Mutating a minibinder against a bacterial M48 family metallopeptidase

A phenylalanine jutted from an alanine-rich helix near the start of the target, a bacterial M48 family metallopeptidase. An 87-residue helical minibinder was modelled against this surface. Every structure and outcome here was computed, so the rankings reflect prediction rather than laboratory measurement.

Target sequence: MNNFCKAAAVEAFKAYFTTKGQQRFGDRVNHFAPKVGVRITGIKIKDLGFRWASCGTSGVLNFHWACMMAPLKIIDYIVVHELCHLHQRNHSDRFWNEVDKVMPDYAERKEWLRKHGASLTL

Starting binder sequence: QNVFLDLFQKMLRPYQEADEDEVDWFKDILEDFIKYAKKRLKEKVKENPSLKEKALKMLEEAKEAAEKVEEEIEKKLEKRKKKKKKQ

This is the structural model for those sequences.
């Protein structure tokens, strides 16, 4: 196995997903933000290590580049989850009620991430 | 050794129970990546024409890997459809 060739291919995928992720996550955020009832200030696609997403205090949503490998239903869950943090910063009952209003099947998608989230890597 | 086959198979791992729309989403990502890679390799060959043969080989390997992985995911979808009909 040529480790240099593999590393170069991984970096090409990271660059591709970072570039395309801006558009695709942007489209999903634009779809769900009105449904959640929030405004965002922007999105960034970056390397978040072991996290899939985060919500900054400025209202910028960050998404991990490898989330682009996830099925659309899972991408939508990650988006809704982060949008709901603009209402509730903690994972309280109120937070999950906000998610449930928009995405009643969220528990199924959350369980998918628990079981398969580690497979969102190269 | 086809390095793209290894990577595309890793991308396939989250799609073990994907429905038809999710399979289409996966295939679109692979095909779009190949277009992206082709564009980037064309730019590099323009800067250094001696890279042309290597770039063409890399693109061919990526296309071959994509065909294999797309066939694999379609077989998984077909198996799930058959199980659904029996149940």
């Amino acid at each position: 196995m040529n480790n240099f060739c593999k590393a170069a291919a991984v970096e090409a995928f990271k660059a591709y997903f970072t570039t395309k992720g801006q558009q695709r996550f942007g489209d999903r955020v634009n779809h769900f933000a009105p449904k959640v009832g929030v405004r965002i200030t922007g999105i960034k696609i970056k390397d978040l290590g072991f996290r899939w997403a985060s919500c900054g205090t400025s209202g910028v949503l960050n998404f991990h580049w490898a989330c682009m490998m996830a099925p659309l239903k899972i991408i939508d869950y990650i988006v809704v989850h982060e949008l709901c943090h603009l209402h509730q910063r903690n994972h309280s009952d109120r937070f999950w009620n906000e998610v449930d209003k928009v995405m009643p099947d969220y528990a199924e998608r959350k369980e998918w991430l628990r079981k398969h989230g580690a497979s969102l890597t190269l | 050794q086809n390095v793209f086959l290894d990577l595309f198979q890793k991308m396939l791992r989250p799609y073990q129970e994907a429905d038809e729309d999710e399979v289409d989403w996966f295939k679109d990502i692979l095909e779009d990546f190949i277009k992206y890679a082709k564009k980037r390799l064309k730019e590099k060959v323009k800067e250094n024409p001696s890279l042309k043969e290597k770039a063409l080989k890399m693109l061919e390997e990526a296309k071959e890997a994509a065909e294999k992985v797309e066939e694999e995911i379609e077989k998984k979808l077909e198996k799930r459809k058959k199980k659904k009909k029996k149940q």

Each design was compared with its parent, the best binder up to that point. Mutations always refer to the binder.

Phe33Glu, in the binder's second helix, ranked far worse. The phenylalanine had rested against target Ala12, Phe13 and Tyr16, and with glutamate the complex could not be modelled reliably. Burying a charge on this largely nonpolar patch was probably costly.

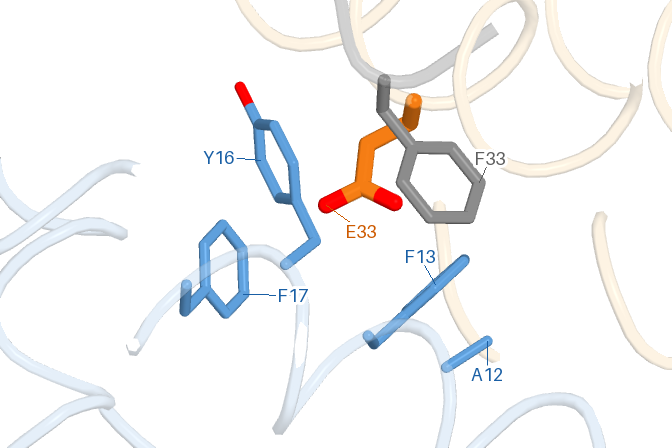
Phe33Glu beside target Ala12, Phe13 and Tyr16, with the old side chain gray, the new one orange and target residues blue. Dashes in these pictures mark polar contacts in a single prediction; some don't hold up in repeat predictions, and the text doesn't count them.

Lys10Tyr, in the first helix, left predicted affinity about the same. Lysine had touched target Leu122 and sat near the like charge of target Lys6. Tyrosine kept the leucine contact and hydrogen-bonded to the target backbone at Ser119 and Thr121. Binder Arg13 lost its own bond to that backbone, perhaps cancelling the gain. The parent was kept.

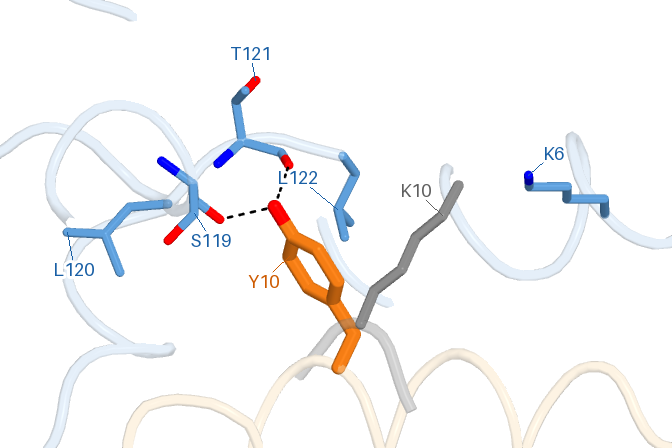
Lys10Tyr with target Lys6, Ser119, Thr121 and Leu122.

Gln1Ile made no real difference to the ranking and was dropped. Neither side chain at this end of the binder had a lasting contact with the target.

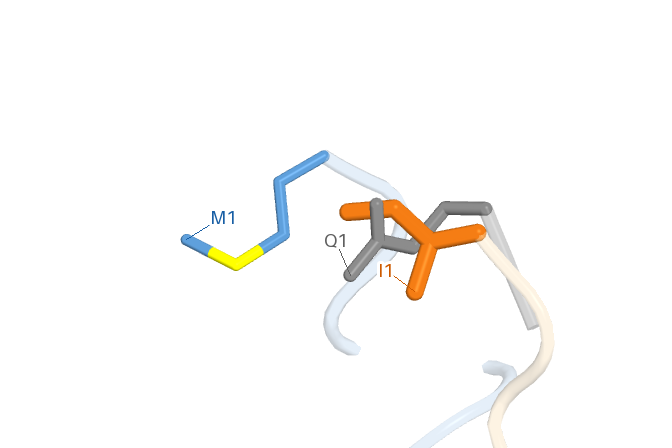
Gln1Ile near target Met1.

With Phe8Leu, the prediction came out level, so the parent stayed. Leucine met target Phe13 just as phenylalanine had, suggesting that a smaller hydrophobic side chain could serve at this first-helix position.

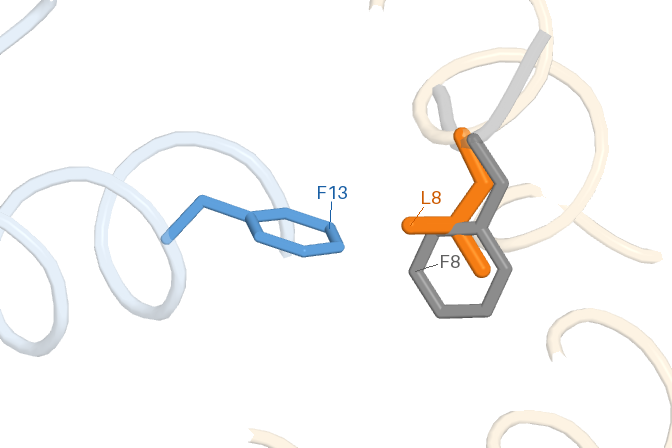
Phe8Leu next to target Phe13.

Asp6Glu also ranked alongside the parent and was not retained. Both acids formed a salt bridge from the first helix to target Lys6. The longer glutamate added some packing against that lysine, with no evident benefit.

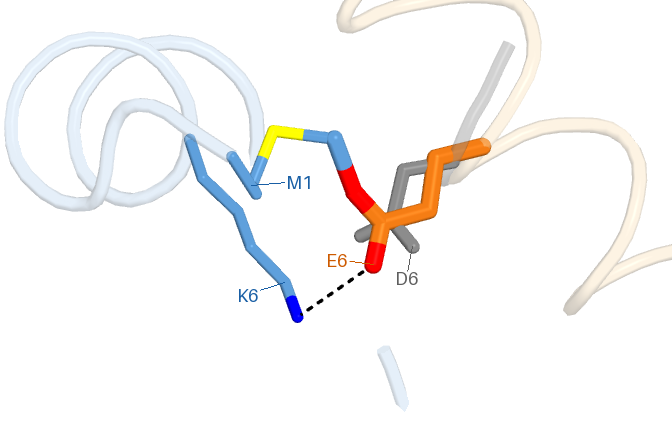
Asp6Glu with target Met1 and Lys6.

Predicted binding was weaker with Asp32Ile. This second-helix aspartate had lain against target Tyr16, hydrogen-bonded to it and formed a salt bridge with target Lys20. Isoleucine can make neither polar interaction, which may explain why the mutant had no dependable placement.

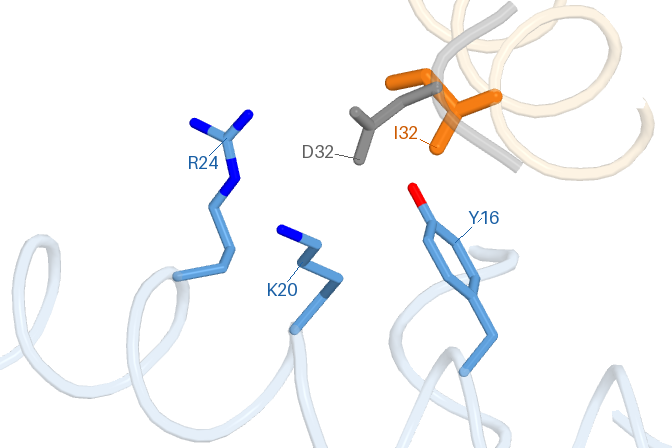
Asp32Ile facing target Tyr16, Lys20 and Arg24.

Arg40Phe increased predicted affinity and became the parent. Arginine, farther along the second helix, had found no steady partner, whereas the ring settled against target Glu11 and Ala12. Binder Lys44 also gained a salt bridge to target Glu11, while binder Leu51 and Met58 in the third helix reached target Phe4 and Cys5, respectively. The ring appeared to extend the interface along the target helix.

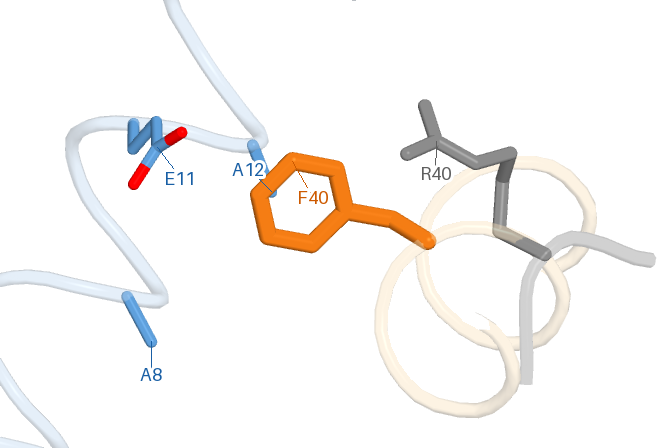
Arg40Phe with target Ala8, Glu11 and Ala12.

The combination of Phe4Leu, Asp32Asn and Phe33Pro came out far behind in the prediction, and its binding geometry was uncertain. In the parent, binder Phe4 had touched target Ala9. Asparagine removed the charge that paired with target Lys20, and proline both removed the ring at position 33 and risked kinking the helix. The damage could not be assigned to any one mutation.

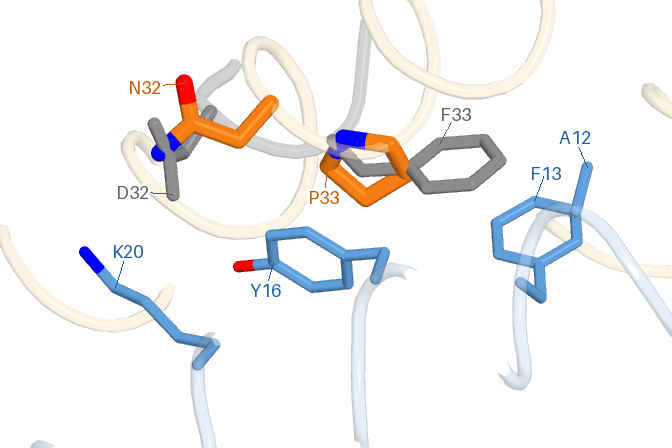
Phe33Pro and Asp32Asn with target Ala12, Phe13, Tyr16 and Lys20.

Together, Phe4Ser, Tyr15Leu and Glu22Arg sharply decreased predicted affinity. Serine only grazed target Ala9, which phenylalanine had covered. In the binder's loop, leucine lost the tyrosine's contact with target Pro71 and its hydrogen bond to the backbone of target Ala70. Arginine took up a bond to that backbone and, like glutamate, touched the proline. The lost packing may have outweighed this, though the effects were not separated.

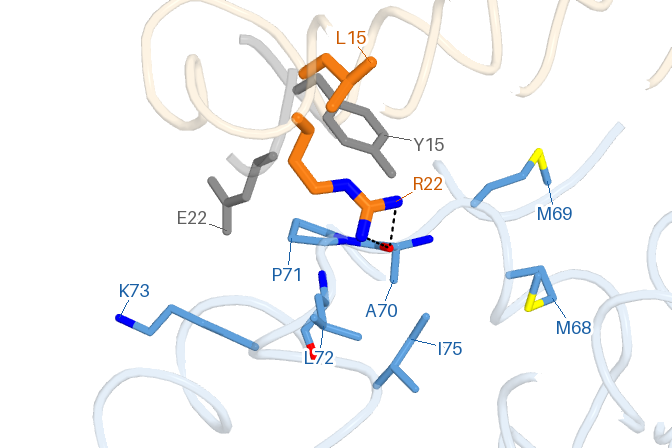
Glu22Arg and Tyr15Leu along the target stretch from Met68 to Ile75.

Trp25Tyr ranked better and was carried forward. Tryptophan, early in the second helix, had leaned on target Arg24, Leu72 and Ile75. Tyrosine instead hydrogen-bonded to the arginine and touched target Pro71, while binder Val3 and Met58 gained contact with target Ala9. A polar partner for the arginine may have been more useful here than sheer bulk.

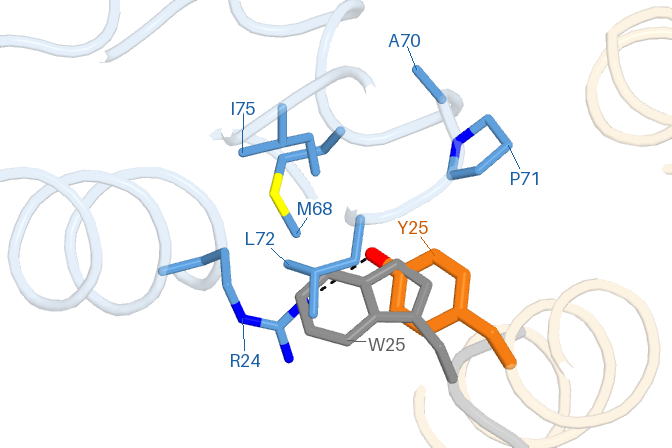
Trp25Tyr with target Arg24, Pro71, Leu72 and Ile75.

Tyr15Phe came out behind in the prediction. The ring still lay against target Pro71, but the tyrosine's hydrogen bond to the backbone of target Met69 was gone. Since the two side chains differ only by a hydroxyl, that group probably helped fasten the binder's loop to the target.

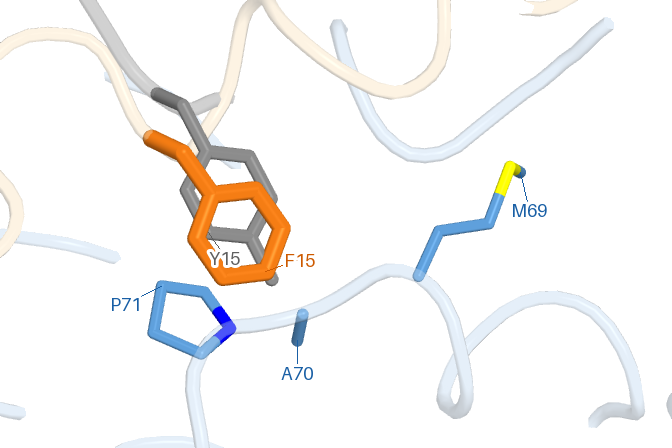
Tyr15Phe beside target Met69, Ala70 and Pro71.

A design carrying Lys10Tyr, Arg13Thr and Tyr36Glu ranked much worse and yielded no trustworthy model of the complex. In the parent, binder Lys10 had touched target Leu122, binder Arg13 had engaged target Ser119 and the Thr121 backbone, and binder Tyr36 had covered target Ala12, Ala15 and Tyr16. Lys10Tyr had been neutral in an earlier parent. Placing an acid on the alanine patch was a plausible culprit, but it was not tested alone.

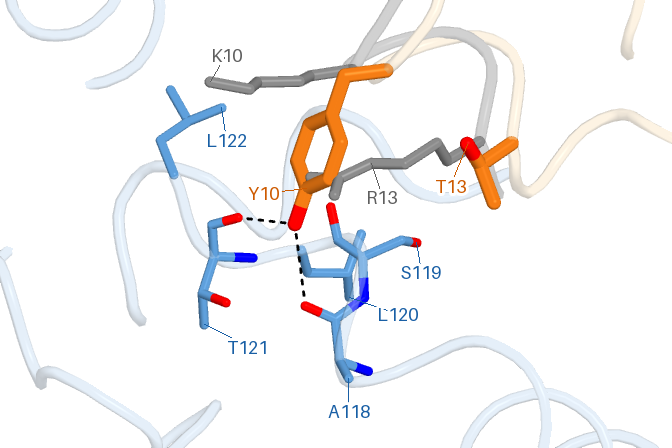
Lys10Tyr and Arg13Thr with target Ser119, Thr121 and Leu122.

Predicted binding was far weaker after Lys44Glu. The second-helix lysine had formed a salt bridge with target Glu11, whereas glutamate touched target Phe4 instead, and contacts along the binder's first helix rearranged. Turning an attraction into a likely repulsion may have unsettled the wider interface.

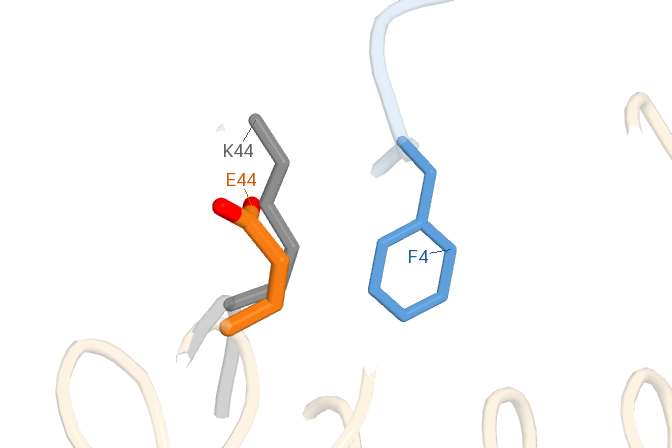
Lys44Glu near target Phe4, with the old binder laid onto the new pose.

Glu22Asp left the ranking essentially unchanged and was set aside. Glutamate had rested on target Pro71, while the shorter aspartate merely brushed it and target Leu72. That contact, at the start of the second helix, seemed to contribute little.

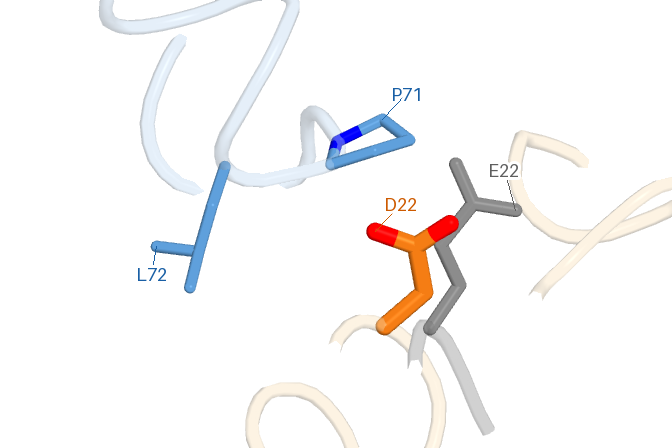
Glu22Asp with target Pro71 and Leu72.

Met11Phe, Arg13Glu and Tyr25Asp together came out ahead in the prediction, giving a new parent. In the first helix, phenylalanine kept methionine's contacts with target Phe13 and Phe17 and also reached target Met69. Glutamate gave up arginine's bond to the target Thr121 backbone and scarcely met target Ser119. Aspartate lost tyrosine's contact with target Pro71 but replaced the hydrogen bond to target Arg24 with a salt bridge. Fuller packing and charge pairing could both have helped, but no mutation could be credited individually.

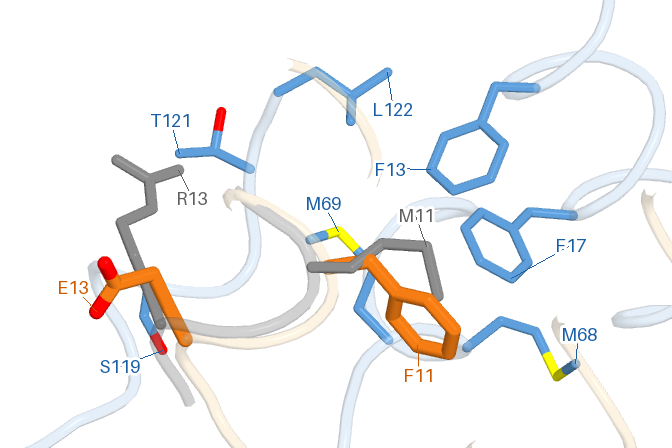
Met11Phe and Arg13Glu with target Phe13, Phe17, Met69, Ser119 and Thr121.

Lys42Ala caused a large decrease in predicted affinity. Neither residue at this second-helix position made a steady target contact, yet the binder shifted, with its Phe4 and Leu7 losing touch with target Ala9. The contacts did not explain why this substitution moved it.

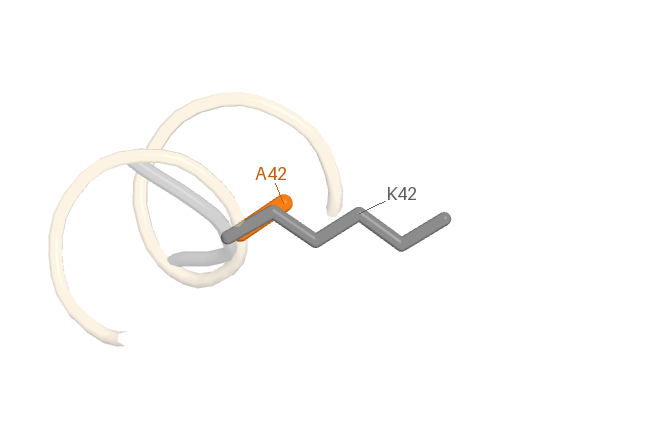
Lys42Ala, with the old binder laid onto the new pose and no target residue close enough to draw.

Phe33Asn ranked far below the parent. The ring had again been seated on target Ala12, Phe13 and Tyr16, and without it the binder's position was unresolved. A neutral polar residue thus failed much as glutamate had, pointing to lost hydrophobic packing as a shared cause.

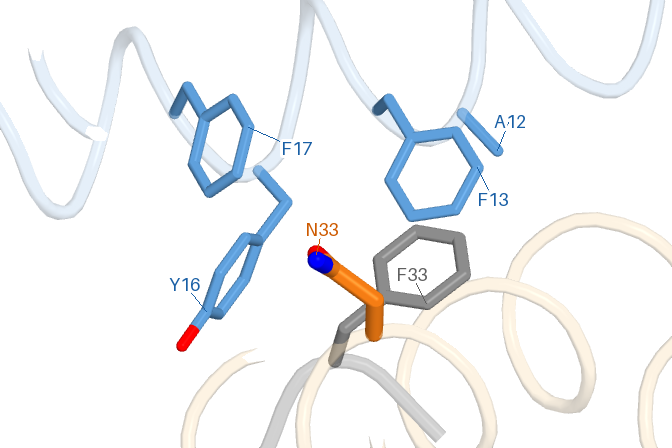
Phe33Asn with target Ala12, Phe13, Tyr16 and Phe17.

The best design overall was the one that introduced Met11Phe, Arg13Glu and Tyr25Asp. It retained Arg40Phe, and its position 25 had passed from tryptophan through tyrosine to aspartate. It ranked far better than the starting binder, and its interface was predicted with confidence.

Final binder sequence: QNVFLDLFQKFLEPYQEADEDEVDDFKDILEDFIKYAKKFLKEKVKENPSLKEKALKMLEEAKEAAEKVEEEIEKKLEKRKKKKKKQ

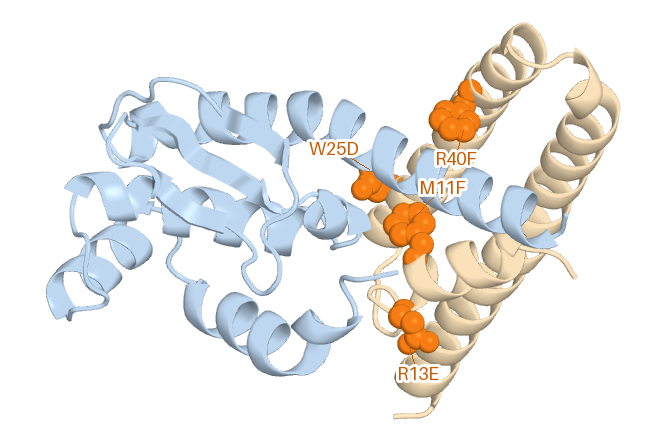
The final complex, with the target pale blue, the binder pale orange and side chains that differ from the start as orange spheres.

The predictions favored a binder that laid hydrophobic side chains along the target's first helix. The clearest support was for binder Phe33 over target Ala12, Phe13 and Tyr16, and binder Phe40 against target Glu11 and Ala12. Binder Phe11 and Tyr36 extended this surface, though their individual worth was not established. At binder position 15, tyrosine was preferred, with its ring on target Pro71 and its hydroxyl available to the nearby backbone.

Around that core, the predictions favored complementary charges: binder Asp32 for target Lys20, with a hydrogen bond to target Tyr16, and binder Lys44 for target Glu11. Less certainly, they favored a polar or acidic residue at binder position 25 facing target Arg24. Binder positions 1, 6, 8, 10 and 22 tolerated the single mutations tried without gaining from them. The changes to avoid were a polar residue at binder position 33, a hydrophobic replacement for binder Asp32, charge reversal at binder Lys44 and removal of the binder Tyr15 hydroxyl. Binder Lys42 was also best left in place, despite having no lasting contact with the target.